Scientist: The target is a DNA-directed RNA polymerase from Caryophyllales, possibly just one domain of it, and the binder is a 75-residue minibinder.

Target sequence: MAPLLFEDIFNITRVDPDGKKFDKVSRIEAQSDKFDAYILLDVNIDVYPINRDKRYTIGLATTLDLDGTPDTGYYNQTTRETLADKYEYVMHGKTYRVADIEVDGQEKGEIYVSYGGLLMLLRVDKSVSKHFELDQRLFLLMKKTE

Starting binder: EKKKFTKEEGKKILKKHNKLFGKGKVYVKKNIDDDDDNDFEEINFLSFYYGMTVEELKEYLKSFGLDEYIDPILN

Folding the sequences together gives this model.
């Protein structure tokens, strides 16, 4: 029912693959189960520590309203359940690049998002990436998967 | 000579980044283990930039395809 453009369970393959450069931020590299997506994602580990032995559900949405109403940018009181209530960690940002690539005959898309300076690359099949647009505001929603 | 950005320089860099990409926000659930409490805390993330050198910021931006924004962010 939620207006998710993408959701999958990710298996962390590396943390800070180029070495740890920031005290409060780690870059995670992960591969997903359902869509075979590749993600490179900066996370504020000071407030949301990452455990390499856990799997994480990551969703991407254009609004947090469960009926799909466009985001107003203002957080109202908790009288209504929102999409964020289903997750543990949320970032709001903007898509700054969408690119088409071809890998071994497969069409894939790369989606680049900045969440206030925390960066993401999502590489996924064209059937998923075609739903993302340049300059689109996005929420990234994340939780531990048992 | 590789000098790290000061806190004031980091704030200016973040402000220029936000002007180009919009202000980002980070939220974390206050009580992950409490099913009855779905409150989120908004996190101020200004400290990210003032631990970098100029070269580190350039490499960071290049790693995610932001080469064309290096000069606008630094100037």
């Amino acid at each position: 029912m939620a207006p998710l453009l993408f959701e999958d369970i990710f298996n962390i393959t590396r943390v800070d693959p180029d070495g740890k450069k920031f005290d409060k931020v780690s870059r995670i590299e992960a591969q997903s189960d359902k869509f075979d997506a590749y993600i490179l994602l900066d996370v504020n580990i000071d407030v949301y520590p990452i455990n390499r032995d856990k799997r994480y559900t990551i969703g991407l949405a254009t609004t947090l309203d469960l009926d799909g109403t466009p985001d107003t940018g203002y957080y109202n009181q908790t009288t209504r359940e929102t999409l964020a209530d289903k997750y543990e960690y949320v970032m709001h940002g903007k898509t700054y690049r969408v690119a088409d690539i071809e890998v071994d005959g497969q069409e894939k898309g790369e989606i680049y998002v900045s969440y206030g300076g925390l960066l993401m690359l999502l590489r996924v099949d064209k059937s998923v990436s075609k739903h993302f647009e340049l300059d689109q505001r996005l929420f990234l929603l994340m939780k531990k998967t048992e | 000579e590789k000098k790290k950005f000061t806190k004031e320089e980091g704030k200016k860099i973040l402000k220029k980044h936000n002007k180009l990409f919009g202000k980002g926000k980070v939220y974390v659930k206050k009580n992950i283990d409490d099913d009855d409490d779905n409150d989120f805390e908004e996190i101020n993330f200004l400290s990210f930039y003032y631990g970098m050198t100029v070269e580190e910021l350039k490499e960071y931006l290049k790693s995610f395809g932001l080469d064309e924004y290096i000069d606008p962010i630094l100037n």

What is the site like?

Colleague: It is mostly strands and their connecting loops. The target's strand from Glu88 to His92 pairs with the binder's first strand, while a patch around target Phe22, Arg27, Asp42 and Leu119 meets the binder's second helix. All structures and binding outcomes here are computed predictions, and none has been measured.

Scientist: What does F40M do?

Colleague: Phe40, on the binder's second strand, rests against target Ala84 and Val90. With methionine, predicted affinity is lower, so the starting design remains the parent, the design we build on. The variant has no reliable placement, but a flat ring may cover this surface better than a flexible chain.

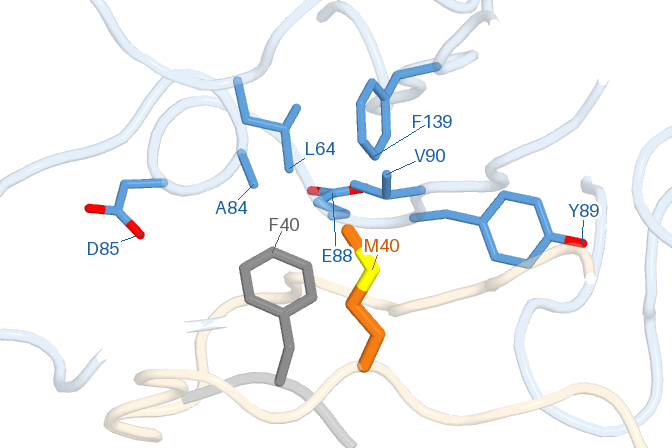
F40M is laid onto the parent's pose near target Ala84 and Val90, with the old side chain gray, the new one orange and target residues blue. Here and below, any dashes link polar atoms that lie close in one sampled model; some don't hold up in repeat predictions, and the text doesn't count them.

Scientist: And the same swap in the second helix, F64M?

Colleague: Binder Phe64 contacts target Arg27, Leu40, Tyr112, Leu119, Met120 and Leu121, and its backbone hydrogen-bonds to target Tyr96. The mutation is expected to enhance affinity, and this variant becomes the parent. Met64 keeps all of those except Tyr112. Elsewhere, binder Tyr49 reaches target Phe22, while binder His17 and Gly65 lose hydrogen bonds to target Gly117 and Arg97. A pliable chain probably fits this largely hydrophobic pocket more comfortably.

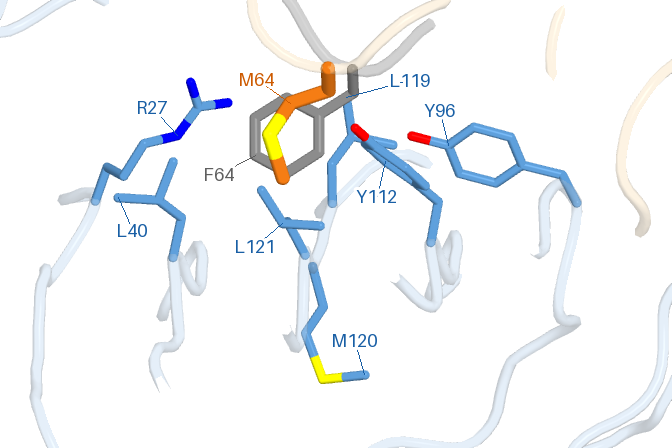
F64M is shown among target Arg27, Leu40, Tyr112 and Leu119.

Scientist: How about F21L?

Colleague: Phe21, in the binder's first helix, leans on target Tyr96. The change is predicted to be neutral and is not kept. Leucine makes the same contact, suggesting that an aromatic ring is unnecessary here.

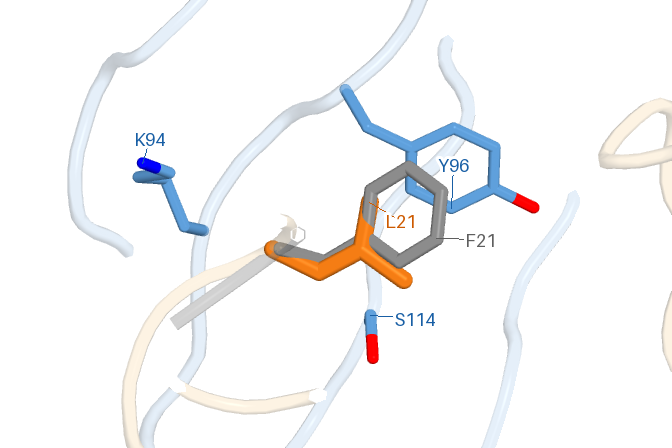
F21L is shown beside target Lys94, Tyr96 and Ser114.

Scientist: What happens with G24Q?

Colleague: Gly24, in the loop before the binder's first strand, only grazes target His92, Tyr115 and Gly116. The variant is expected to be a much weaker binder, and its position on the target is uncertain. Perhaps there is no room for a side chain, or the turn needs backbone angles that glycine adopts easily.

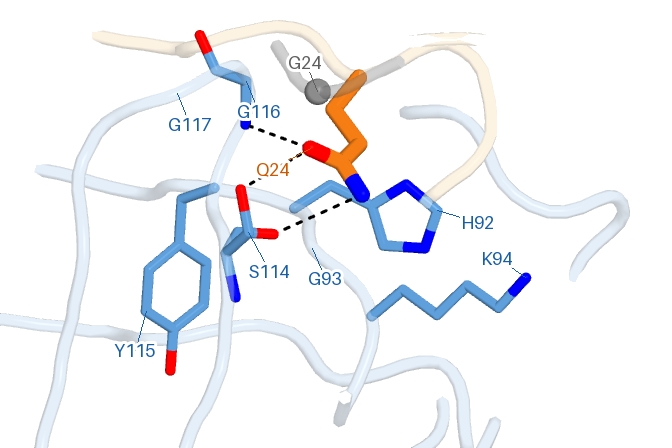
G24Q is shown near target His92, Tyr115 and Gly116.

Scientist: And M64D?

Colleague: Binder Met64 sits among target Leu40, Leu119, Met120 and Leu121, next to Arg27. Aspartate is predicted to be strongly deleterious, and no convincing complex emerges. Burying a short, charged group among leucines probably costs more than the nearby arginine can repay.

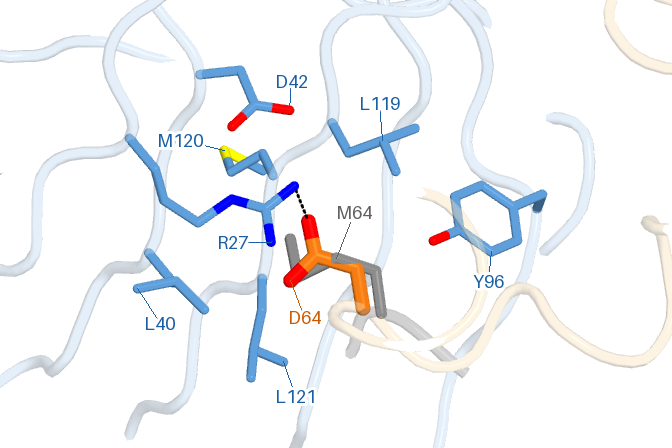
M64D is shown with target Arg27, Leu40, Leu119 and Leu121.

Scientist: What about H17S?

Colleague: His17, in the binder's first helix, hydrogen-bonds to target Ser114 and lies against Gly117. This mutation is expected to reduce affinity. Serine makes no lasting contact with the target, so although it can form hydrogen bonds, it seems too short to bridge the gap.

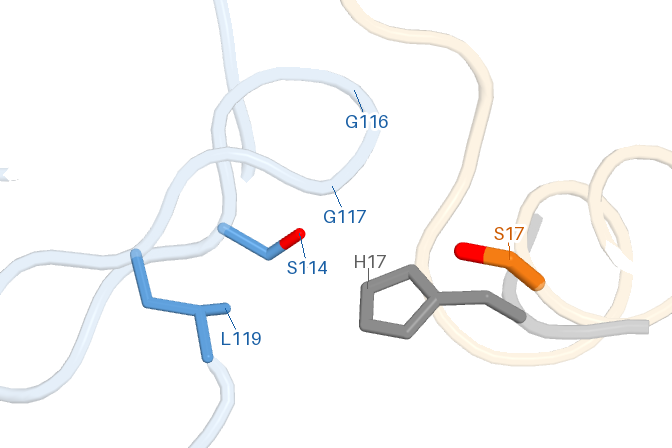
H17S is shown opposite target Ser114 and Gly117.

Scientist: Suppose we combine N18Q/Y60A/M64T.

Colleague: Binder Asn18 skims target Gly116, and binder Met64 fills its pocket. Tyr60, in the binder's second helix, contacts target Phe22, Arg27 and Leu119 and hydrogen-bonds to Asp42 and the Gly117 backbone. Predicted affinity is far lower, with no dependable binding geometry. Shrinking two neighboring helix residues plausibly hollows out the interface, though the mutations' effects cannot be separated.

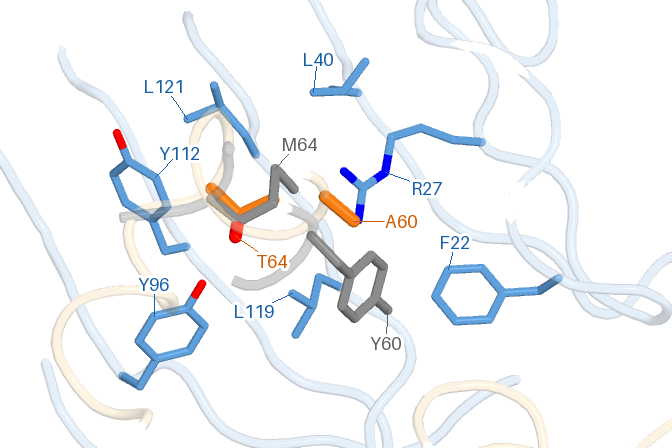
Y60A and M64T are shown with target Phe22, Arg27, Leu40 and Leu119.

Scientist: How does G65Y fare?

Colleague: Gly65, just past the binder's second helix, brushes target Arg97 and Tyr112. The variant is less likely to bind, by the model. Tyrosine settles against both, but binder Met64 loses target Leu40, and binder Tyr49 loses target Phe22. The added ring may nudge the helix out of its seat.

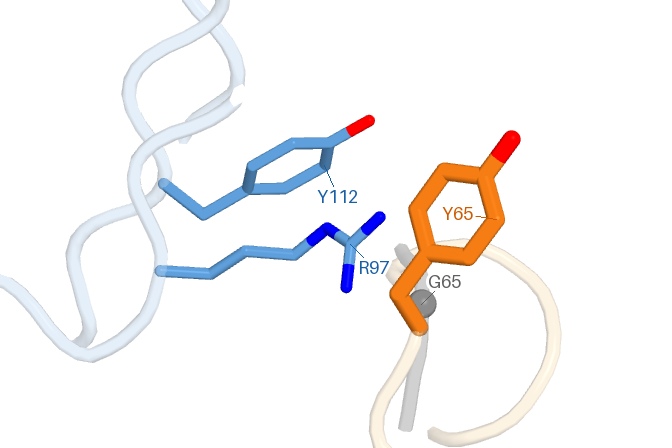
G65Y is shown beside target Arg97 and Tyr112.

Scientist: What about K29I/F40V/F45Y?

Colleague: Lys29, on the binder's first strand, pairs its backbone with target Glu88 and hydrogen-bonds to the backbones of Asp85 and Tyr87. Binder Phe40 covers target Ala84, Glu88 and Val90, and the binder's loop residue Phe45 meets target Asn44 and Leu118. The combination is predicted to be deleterious. Ile29 keeps the pairing but loses the other hydrogen bonds, Val40 touches target Tyr75 instead, and Tyr45 retains only Asn44. Any of these losses could contribute.

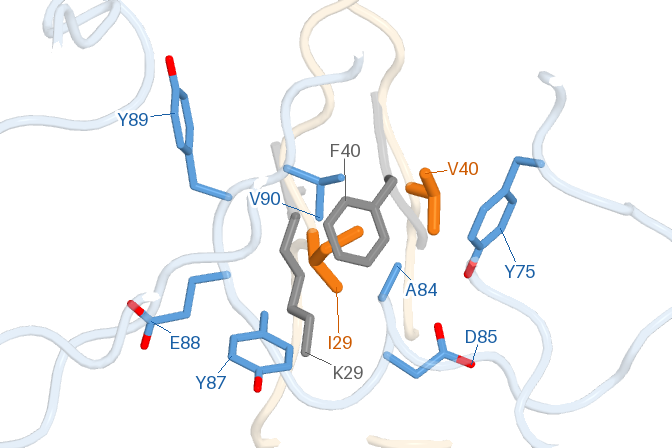
K29I and F40V are shown near target Tyr75, Asp85, Glu88 and Val90.

Scientist: And K23R/K25M/Y60V?

Colleague: Binder Lys23 and Lys25 use their backbones to bond with target Arg137 and His92, respectively, while binder Tyr60 reaches target Phe22 and Asp42. This set is expected to reduce affinity sharply, and the binder cannot be placed with confidence. Backbone bonds can often survive a side-chain swap, so losing tyrosine is the likeliest cause, though an unproven one.

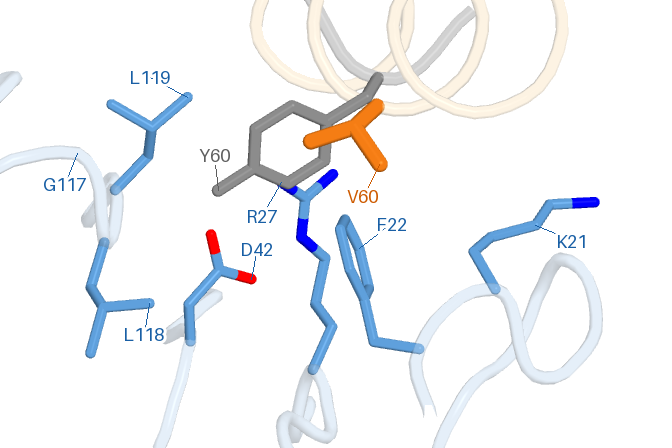
Y60V is shown among target Phe22, Arg27 and Asp42.

Scientist: What comes of F40W/F45Q/M64F?

Colleague: Binder Phe40 lies over the target strand at Val90, binder Phe45 touches target Asn44 and Leu118, and binder Met64 occupies the leucine-lined pocket. The result is expected to be a weaker binder. Trp40 spreads onto target Tyr87 and Tyr89, but binder Tyr27 stops packing against Val90, and Gln45 hardly reaches the target. Restoring Phe64 also reverses an earlier gain, which may explain part of the drop.

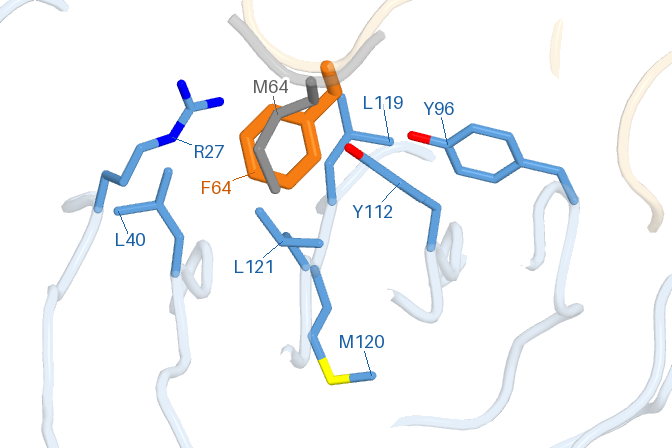
M64F is shown with target Leu40, Leu119 and Leu121.

Scientist: How about K29F/M52V/M64L?

Colleague: Binder Lys29 bonds to the target backbone around Asp85, the binder's loop residue Met52 touches target Phe22, and binder Met64 contacts the pocket leucines. Predicted affinity is lower. Without a trustworthy structure, contacts cannot explain why, and leucine at position 64 cannot be judged separately.

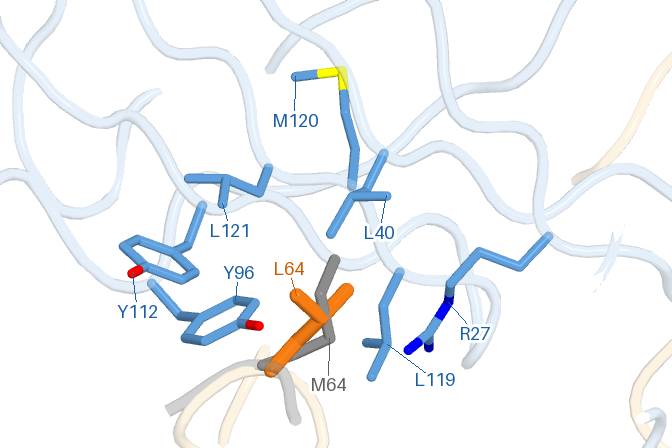
M64L is shown among target Arg27, Leu40 and Leu119.

Scientist: And Y27D/N38S/Y60F?

Colleague: Binder Tyr27 pairs with and rests on target Val90, binder Asn38 touches target Asp85, and binder Tyr60 hydrogen-bonds to target Asp42 and Gly117. By the model, this variant is far less likely to bind, and its arrangement is unresolved. Phenylalanine lacks tyrosine's hydroxyl, while aspartate suits strands poorly and would put a charge beside valine. Either could be responsible.

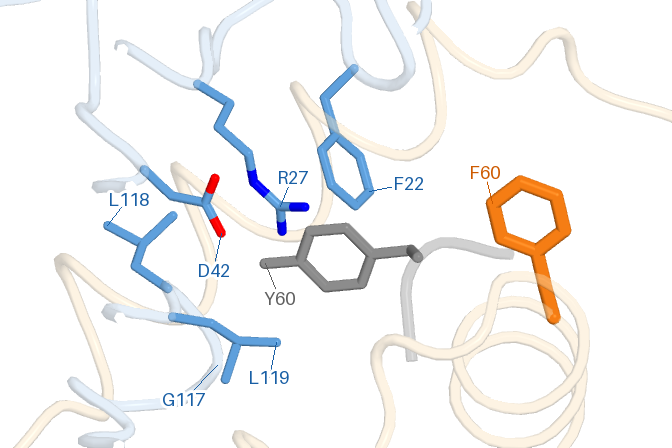
Y60F is laid onto the parent's pose near target Phe22, Asp42 and Gly117.

Scientist: What does G24K/F48N/Y60T do?

Colleague: Binder Gly24 lies close to target Gly116. Phe48, in a binder loop, contacts target Phe22, Val25, Gly117 and Leu118, and binder Tyr60 spans target Phe22 and Asp42. These mutations are predicted to be highly deleterious, leaving no credible docked structure. Removing two rings probably strips away hydrophobic packing, and G24Q already suggests that replacing the glycine could be enough.

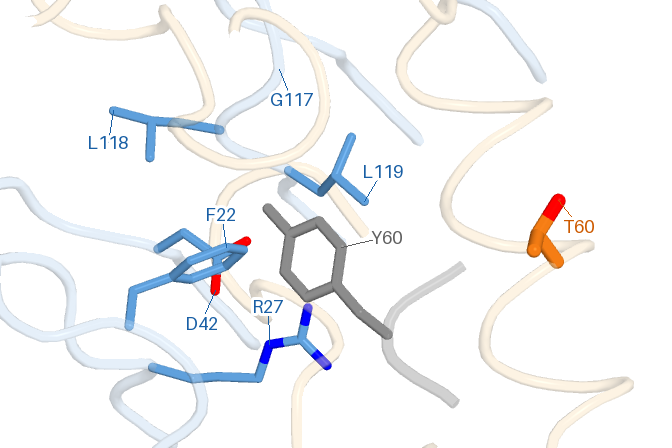
Y60T is overlaid on the parent's pose beside target Phe22, Arg27 and Asp42.

Scientist: What about F45L/M64D/L66F?

Colleague: Binder Phe45 meets target Asn44 and Leu118, binder Met64 sits in its pocket, and Leu66, in the binder's third helix, touches target Tyr96 and Leu119. Predicted affinity is much lower, and no clear binding mode appears. M64D alone has a similar effect, so this says little about the other two mutations.

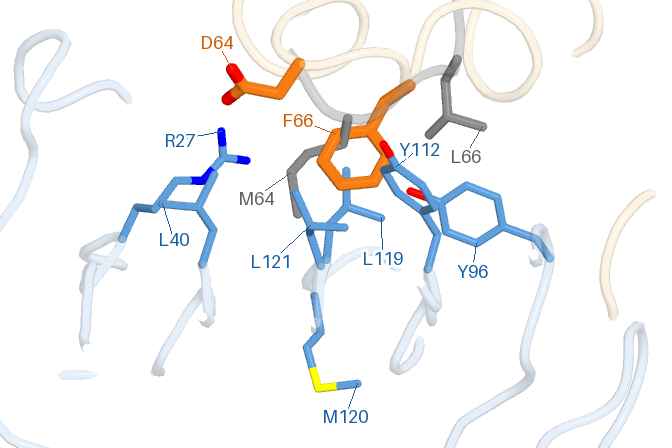
M64D and L66F are laid onto the parent's pose near target Leu40, Tyr96 and Leu119.

Scientist: And F21Q/F40Y/L66F?

Colleague: Binder Phe21 and Leu66 both press on target Tyr96, while binder Phe40 covers target Ala84, Glu88 and Val90. This is expected to be a far weaker binder, with no firm placement. A polar residue and a bulkier one might together disturb the packing around Tyr96, but the new hydroxyl at position 40 could also matter.

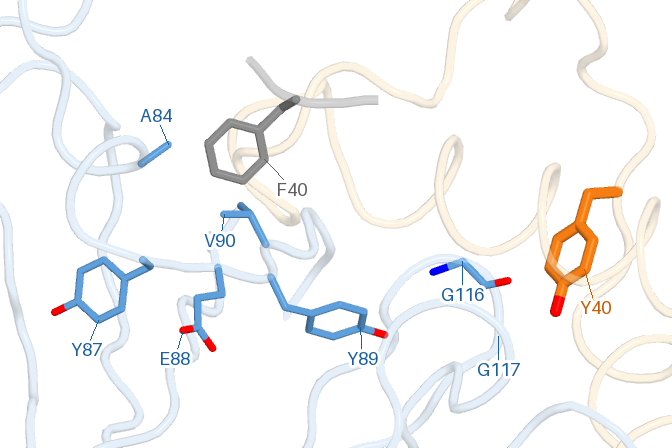
F40Y is overlaid on the parent's pose by target Ala84, Glu88 and Val90.

Scientist: How does N38F fare?

Colleague: Asn38, in a binder loop, lies against target Asp85. The mutation is expected to reduce affinity. Phenylalanine adds contact with target Ala84, but binder Ile32 and Tyr49 come away from target Glu88 and Phe22, and binder Glu59 loses its salt bridge to target Lys21. Accommodating the ring may shift the wider interface.

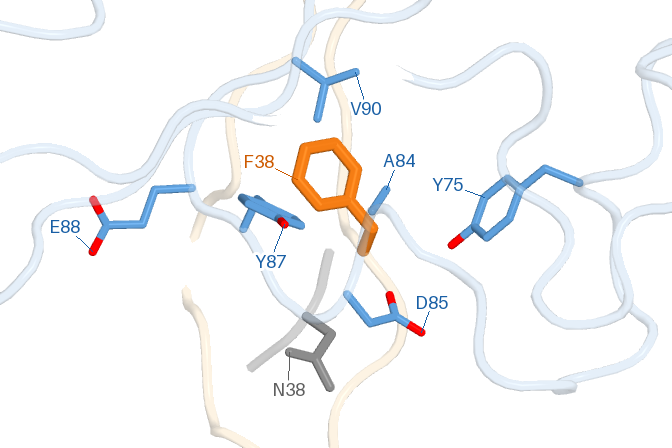
N38F is shown next to target Ala84 and Asp85.

Scientist: What about F45E/Y50E/Y60W?

Colleague: Binder Phe45 touches target Asn44 and Leu118, while Tyr50, in the same loop, has no persistent contact. Binder Tyr60 sits among target Phe22, Arg27 and Leu119, bonding to Asp42 and Gly117. Predicted affinity is much higher, and this variant becomes the parent.

Trp60 gives up Gly117 and Leu119 but keeps the Asp42 hydrogen bond, reaches target Val25, and bonds to Arg27 through its own backbone. Binder Glu56 now meets target Lys20 and Phe22, and binder Phe48 trades target Phe22 for Asn44. Glu45 has no stable partner, and Glu50 only grazes target Lys24. Tryptophan, a larger ring that still donates a hydrogen bond, is a plausible cause, but no variant separates it from the glutamates.

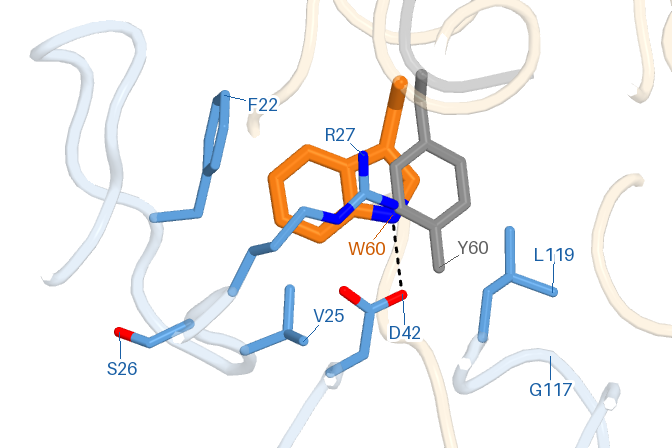
Y60W is shown among target Phe22, Val25, Arg27 and Asp42.

Scientist: Which design comes out best overall?

Colleague: The one carrying F45E/Y50E/Y60W/M64, where that methionine comes from F64M. It is expected to be a much stronger binder than the start, and its interface is predicted with confidence.

Its sequence is: EKKKFTKEEGKKILKKHNKLFGKGKVYVKKNIDDDDDNDFEEINELSFYEGMTVEELKEWLKSMGLDEYIDPILN

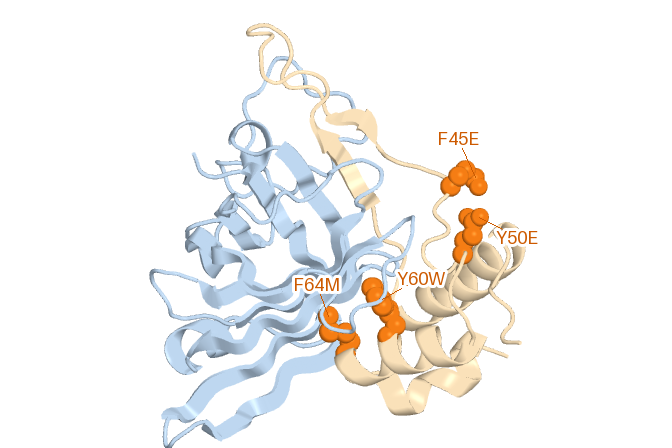
The final complex is shown with the target pale blue, the binder pale orange, and the side chains changed by F45E/Y50E/Y60W/F64M as orange spheres.

Scientist: So what does this target want from a binder?

Colleague: The predictions favor two anchoring regions. One is a strand in which binder Lys25, Tyr27 and Lys29 pair with target His92, Val90 and Glu88. Binder Gly24 leads into it and Phe40 packs alongside, and both are best retained.

The other is the binder's second helix. At position 64, the predictions favor flexible, hydrophobic methionine in the pocket of target Leu40, Leu119 and Leu121. At position 60, they point to a large aromatic that covers target Phe22 and donates a hydrogen bond to Asp42, although that evidence comes entirely from combined mutations. In support, binder His17 reaches target Ser114, and hydrophobic residues at binder positions 21 and 66 meet target Tyr96, with phenylalanine or leucine serving at 21. The ring at binder position 45 appears dispensable, at least in the final combination.

The predictions argue against aspartate at binder position 64, small residues at 60, a long side chain at 24 and a short one at 17. They also disfavor added rings at 38 and 65, where new local contacts come with losses elsewhere.